# Nanobody variants against a TfoX N-terminal domain-containing protein

Target, a TfoX N-terminal domain-containing protein: MATSKEGKDFILEQTSLLDCVTARPMMGEYLLYNDGLLFGGIYDERLLVKIVPENEKYNMEEVIPYKGAKPMYHLEETWNRELVRDIILDTCKGLPINTKK

Starting nanobody (the binder), numbered sequentially: DVQLVESGGGLVQPGGSLRLSCAASGFTEKNYHMGWFRQAPGKEREFIGAIFAGSGYVYYAVSEKGRFTISRDNSKNTLYLQMNSLRPEDTAVYYCAATDEDDLGFGYDDEYDYWGQGTLVTVSS

In silico complex, binder last:
Amino acid sequence: MATSKEGKDFILEQTSLLDCVTARPMMGEYLLYNDGLLFGGIYDERLLVKIVPENEKYNMEEVIPYKGAKPMYHLEETWNRELVRDIILDTCKGLPINTKK
Amino acid sequence: DVQLVESGGGLVQPGGSLRLSCAASGFTEKNYHMGWFRQAPGKEREFIGAIFAGSGYVYYAVSEKGRFTISRDNSKNTLYLQMNSLRPEDTAVYYCAATDEDDLGFGYDDEYDYWGQGTLVTVSS
């Protein structure tokens, strides 16, 4: 397994300033949604968010979450819950309303 | 609009092989990951695997290791599912589906926007 249940639980705790963050298991990793909007995931114990113009200001490292995927931003400072909240909200702001279609 | 049409289903003996096809059209404004799903009678629809739009990399559900192969013919805009060593429990309606290339949730059927009509595969002696 690439991300443990304990690693997922820890990362979800760091999103606790947001009321509606959920995780969905997928192929040994986790998808992350904010109020039903897929914004990123947990890959190899790392919190990754989709790249959008609104989150470029945080100067996060680009990583490729799995073979064949587009790059994502690695949110390294998971202990900083205010920053985690701000990054997730800015990420969601930059995503199309119809990303589920 | 995106349209997907599966073909190639039929009756096959246990241990046999079958290749399914999915003719795709209408990919004009976005690139799409393409996936195969199946639904056996009385069961929930299950993910088989998906091929990524840009890279062409293929991901398989853990349960389907080694028996099934997904490939794509770019010149015909056609997706294939090669099924080998078929068993009676592989009997199902097989579906081709497409989702946005940015969709991280490609293993879940509720993330897919476009679906074919399905093609029936029956594995029976």

All structures and binding outcomes here are computed predictions, and none comes from an experiment.

Step 1. Mutating binder Tyr108 to Glu and Asp113 to Gln, both in CDR3, is expected to reduce affinity greatly. Tyr108 lies against target Arg24, Pro25, Met26 and Leu31 and hydrogen-bonds to the Pro25 backbone, whereas Asp113 only grazes target Lys101. The variant cannot be placed reliably, and the starting design remains the incumbent, the best so far.

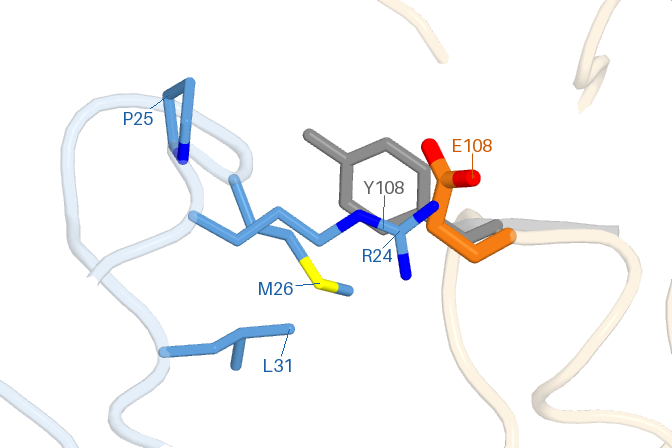
Tyr108 to Glu, overlaid on the earlier pose, with the old side chain gray, the new one orange, and target Arg24, Pro25, Met26 and Leu31 blue. Each close-up shows one of several predicted models, with close polar atoms joined by dashes; some don't hold up in repeat predictions, and the text doesn't count them.

Step 2. Tyr108 to Asp alone is predicted to diminish binding sharply. No dependable pose emerges. A short carboxylate probably cannot replace the ring's packing or reach the target backbone.

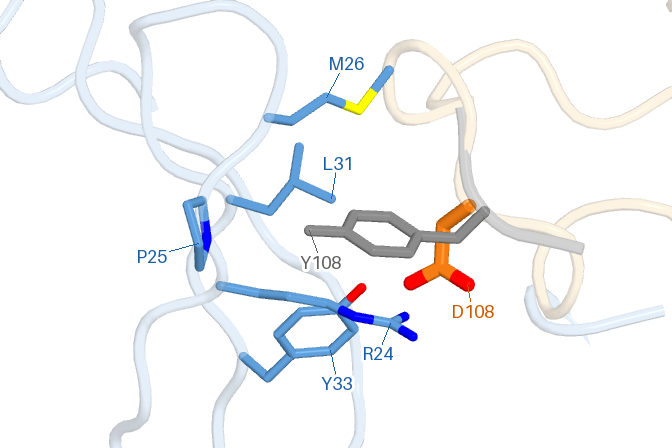
Tyr108 to Asp, overlaid on the earlier pose beside target Arg24, Pro25, Met26 and Leu31.

Step 3. With Tyr108 to Leu, a large loss of affinity is expected. The pose is again uncertain, suggesting that hydrophobicity alone cannot substitute for tyrosine's flat ring and hydroxyl.

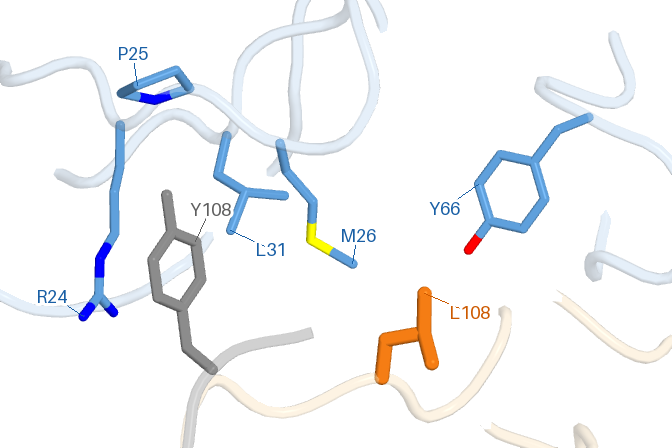
Tyr108 to Leu, overlaid on the earlier pose beside target Arg24, Pro25, Met26 and Leu31.

Step 4. Asp102 to Lys, in CDR3, is predicted to diminish binding greatly. Asp102 forms a salt bridge with target Lys70, and its backbone hydrogen-bonds to target Lys50. The variant has no reliable pose, plausibly because those lysines repel the new positive charge.

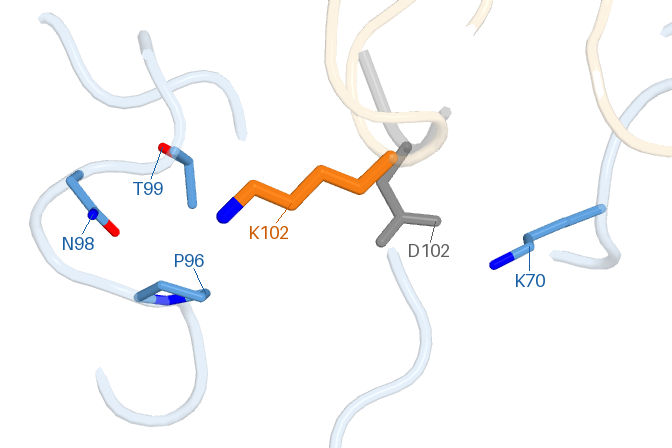
Asp102 to Lys, overlaid on the earlier pose near target Lys70.

Step 5. Changing Asp110 to Glu in CDR3 is expected to reduce affinity severely. Asp110 pairs with target Arg24, and although glutamate keeps the charge, the complex is no longer modelled with confidence. The site may not accommodate the extra methylene.

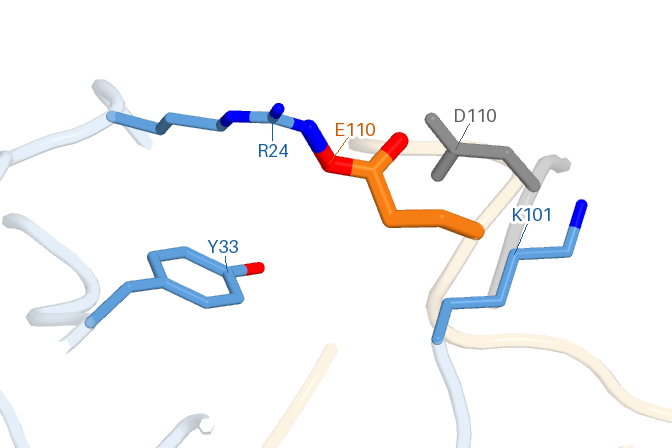
Asp110 to Glu, with target Arg24, Tyr33 and Lys101.

Step 6. Ser55 to Thr, in CDR2, leaves predicted binding about unchanged. Threonine still rests on target Gly68 but loses serine's hydrogen bond to that backbone, so the bond alone may contribute little. The starting design is still the incumbent.

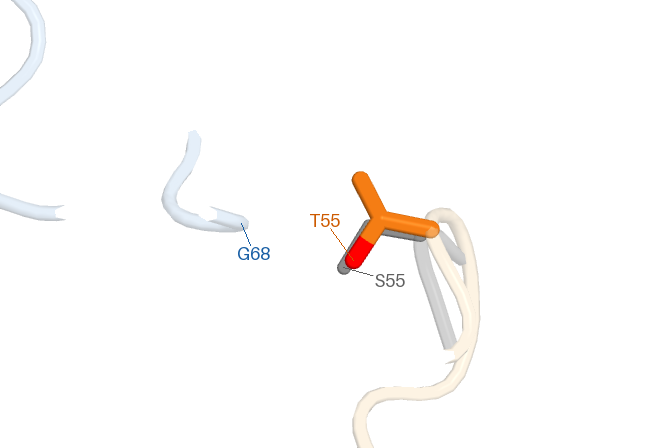
Ser55 to Thr, with target Gly68.

Step 7. Asp103 to Asn, in CDR3, is expected to enhance affinity. Both residues merely brush target Leu38, so the contacts do not explain the gain. A neutral amide may be easier to accommodate in this acidic loop. The variant becomes the incumbent.

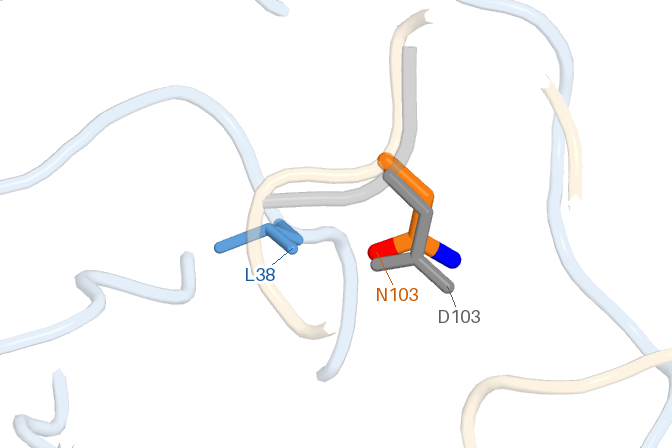
Asp103 to Asn, with target Leu38.

Step 8. Together, Tyr59 to Leu in CDR2 and Glu101 to Tyr in CDR3 are predicted to diminish binding greatly. Tyr59 contacts target Tyr66 and hydrogen-bonds to the target's Lys67 backbone, while Leu59 meets only target Met27. Binder Ser55 also loses its hold on target Gly68. Tyr101 leans on target Lys70, which Glu101 scarcely reaches in the incumbent's model. The CDR2 losses could be responsible, but the mutations are not separated.

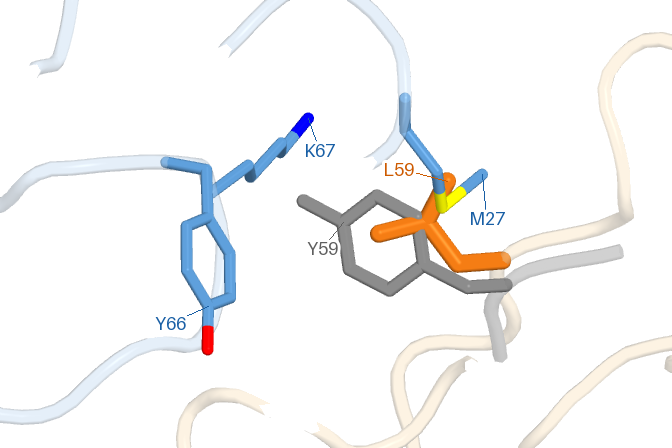
Tyr59 to Leu, with target Met27, Tyr66 and Lys67.

Step 9. Glu29 to Phe in CDR1, combined with Leu104 to Ile in CDR3, is predicted to boost binding. Position 29 makes no lasting target contact in either form. Ile104 keeps leucine's contacts with target Gly40, Lys50 and Met72 and adds Leu31 and Leu38. Its branching may fit this largely nonpolar strand surface better, although neither mutation can be credited alone. Both enter the incumbent.

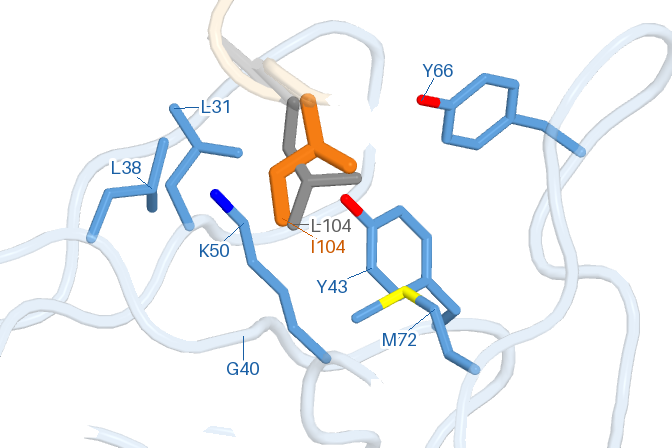
Leu104 to Ile, with target Leu31, Leu38, Gly40, Lys50 and Met72.

Step 10. Phe106 to Pro, in CDR3, is expected to reduce affinity steeply. The phenyl ring covers target Met26, Met27 and Tyr66, and proline holds none of them. Binder Glu101 shifts its salt bridge from target Lys70 to Lys50, and Ile104 loses target Leu31. New contacts from binder Asp102 and Asn103 to target Lys70 apparently cannot offset the missing aromatic packing.

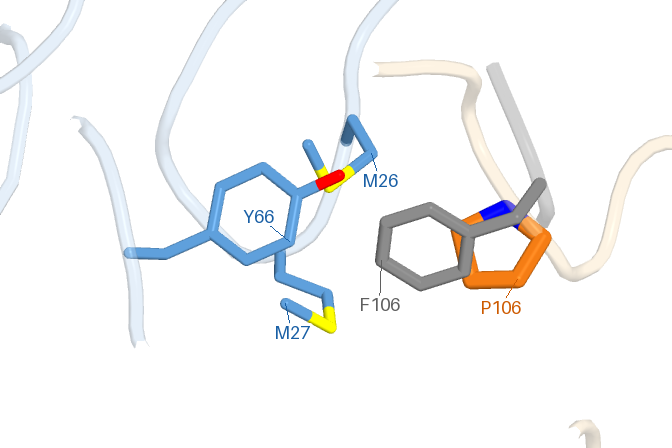
Phe106 to Pro, with target Met26, Met27 and Tyr66.

Step 11. For Phe52 to Leu, in CDR2, the prediction is enhanced affinity. Leucine keeps the contact with target Gly68 but gives up target Tyr66, which binder Ile104 now reaches while leaving target Lys50. The smaller residue may let CDR3 settle against that tyrosine. Leu52 is carried forward.

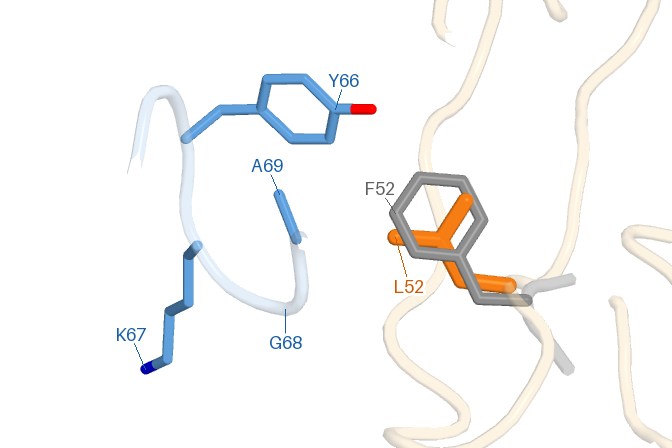
Phe52 to Leu, with target Tyr66, Lys67, Gly68 and Ala69.

Step 12. Ile104 to Trp is predicted to diminish binding greatly. The indole retains target Leu31, Tyr66 and Met72 but trades Leu38 and Gly40 for Tyr43 and Lys50. It seems too bulky to sit where isoleucine does, even though the backbone of binder Asp102 gains a hydrogen bond to target Lys50.

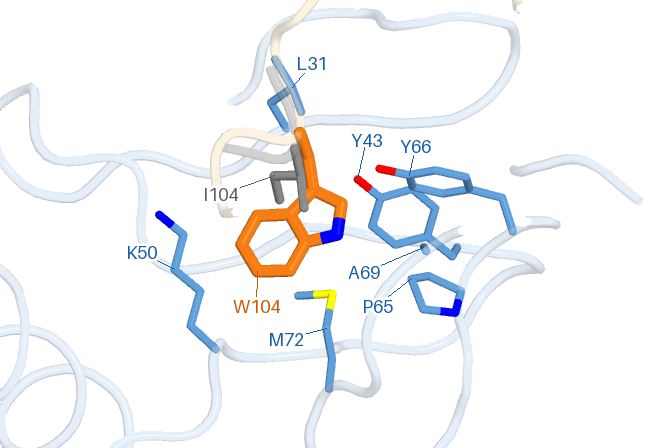
Ile104 to Trp, with target Leu31, Tyr43, Lys50, Tyr66 and Met72.

Step 13. Pairing Lys30 to Asp in CDR1 with Gly105 to Asp in CDR3 is expected to reduce affinity sharply. Lys30 has no persistent target contact, and Gly105 lightly touches target Met26, Leu31 and Leu38. The variant yields no trustworthy pose, and this step cannot apportion the loss.

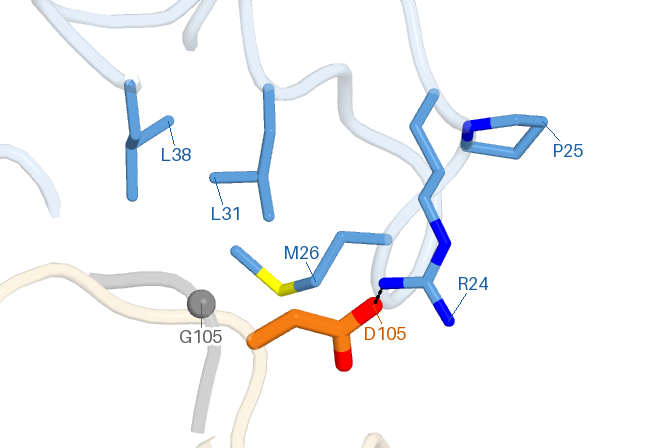
Gly105 to Asp, with target Met26, Leu31 and Leu38.

Step 14. Thr99 to Asp and Glu101 to Tyr, both in CDR3, bring a large predicted drop in binding. Position 99 has no steady target contact before or after. Tyr101 replaces the salt bridge to target Lys70 with simple packing. Binder Phe47 also loses target Met27, and Ile104 loses target Leu31 and Leu38, while the Asp102 backbone gains a bond to target Lys50. Either mutation could be unsettling the loop.

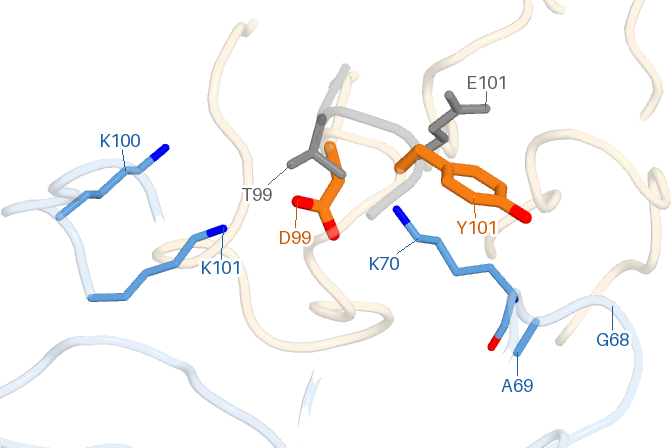
Glu101 to Tyr and Thr99 to Asp, with target Gly68, Ala69 and Lys70.

Step 15. On its own, Gly105 to Asp is predicted to diminish binding greatly. Again no reliable pose is found, so this mutation suffices for a loss like that in step 13. It probably forces a charge against nonpolar target Met26, Leu31 and Leu38, or disturbs a backbone shape that needs glycine.

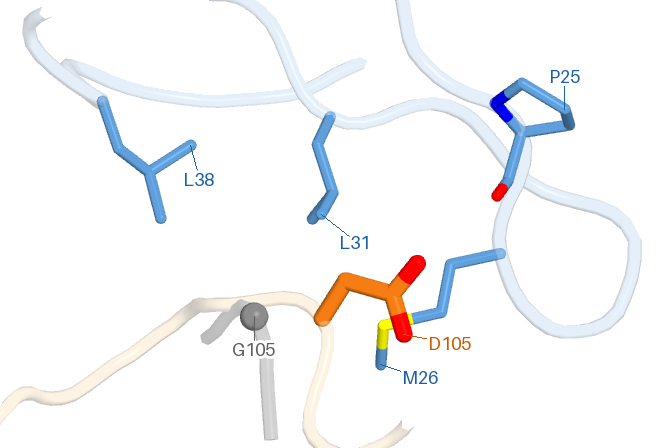
Gly105 to Asp, overlaid on the earlier pose beside target Pro25, Met26, Leu31 and Leu38.

Step 16. Asn103 to Ser is expected to reduce affinity. A faint contact with target Leu38 gives way to an equally faint one with target Tyr66, which explains little. Since serine is also neutral, lack of charge cannot fully account for the preference for asparagine.

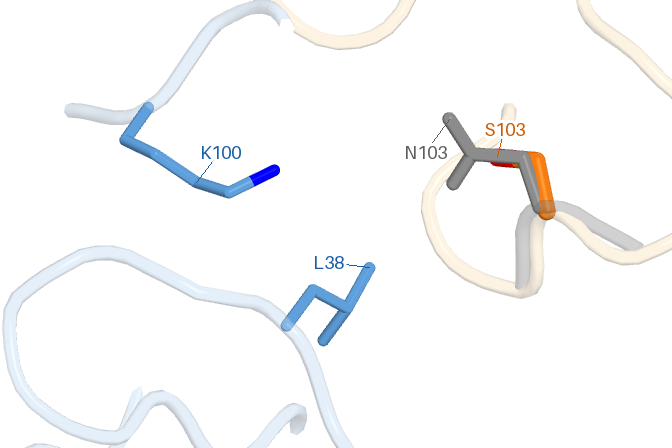
Asn103 to Ser, with target Leu38 and Lys100.

Step 17. With Tyr57 to Pro in CDR2 and Thr99 to Ala in CDR3, binding is predicted to diminish. Pro57 keeps target Lys67 and adds Gly68, but binder Ser55 loses both its packing and its hydrogen bond there, perhaps because proline reshapes CDR2. Ala99 makes no steady contact, though its role is not isolated. New contacts from Ile104 to target Lys50 and from the Asp110 backbone to target Lys101 do not appear to compensate.

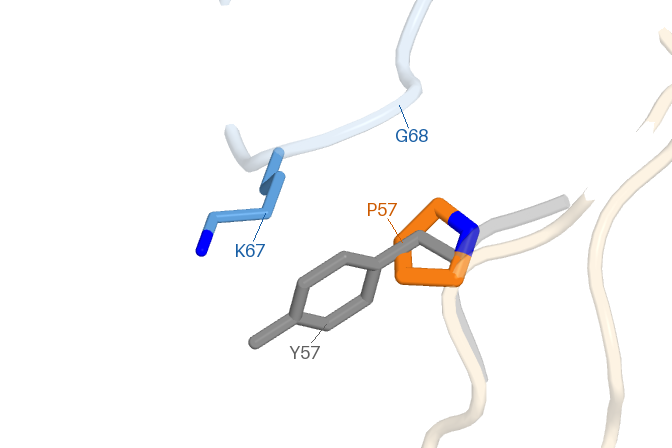
Tyr57 to Pro, with target Lys67 and Gly68.

Step 18. Tyr57 to Trp is expected to leave affinity much the same. The larger ring keeps target Lys67 and extends to Gly68 without evident benefit, so the incumbent stands.

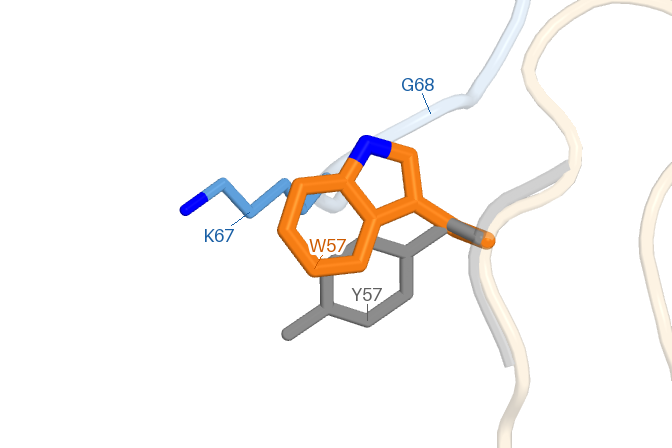
Tyr57 to Trp, with target Lys67 and Gly68.

The best design is that of step 11, which carries Glu29 to Phe, Phe52 to Leu, Asp103 to Asn and Leu104 to Ile. It is predicted to bind far better than the starting nanobody, and its interface is modelled with confidence.

Final sequence: DVQLVESGGGLVQPGGSLRLSCAASGFTFKNYHMGWFRQAPGKEREFIGAILAGSGYVYYAVSEKGRFTISRDNSKNTLYLQMNSLRPEDTAVYYCAATDEDNIGFGYDDEYDYWGQGTLVTVSS

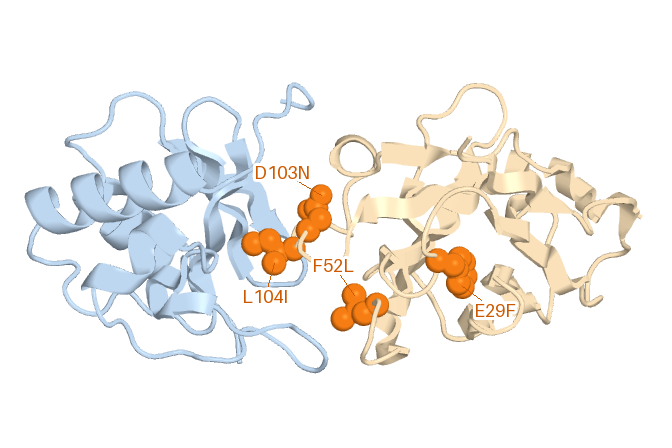
The whole final complex, with the target pale blue, the binder pale orange and side chains that differ from the start as orange spheres.

The predictions favor a binder whose CDR3 covers the target's nonpolar patch with closely fitted side chains. These are a medium-sized aliphatic residue at 104 against target Leu31, Leu38, Gly40, Tyr66 and Met72, a phenyl ring at 106 over target Met26, Met27 and Tyr66, and tyrosine at 108 bonded to the target's Pro25 backbone. Glycine is preferred at 105 and asparagine at 103. Acidic residues flank this core: binder Glu101 and Asp102 pair with target Lys70, and binder Asp110 and Glu111 with target Arg24, with Glu111 also bonding to target Tyr33.

In CDR2, the predictions favor leucine over phenylalanine at 52 and retain Tyr59, which bonds to the target's Lys67 backbone and joins framework Phe47 on target Met27. Threonine is tolerated at 55 and tryptophan at 57. The models argue against tryptophan at 104, aspartate at 105, proline at 106, a nonaromatic residue at 108, charge reversal at 102 and a longer acid at 110. Proline at 57, leucine at 59 and tyrosine at 101 also look unfavorable, though only on the evidence of paired mutations.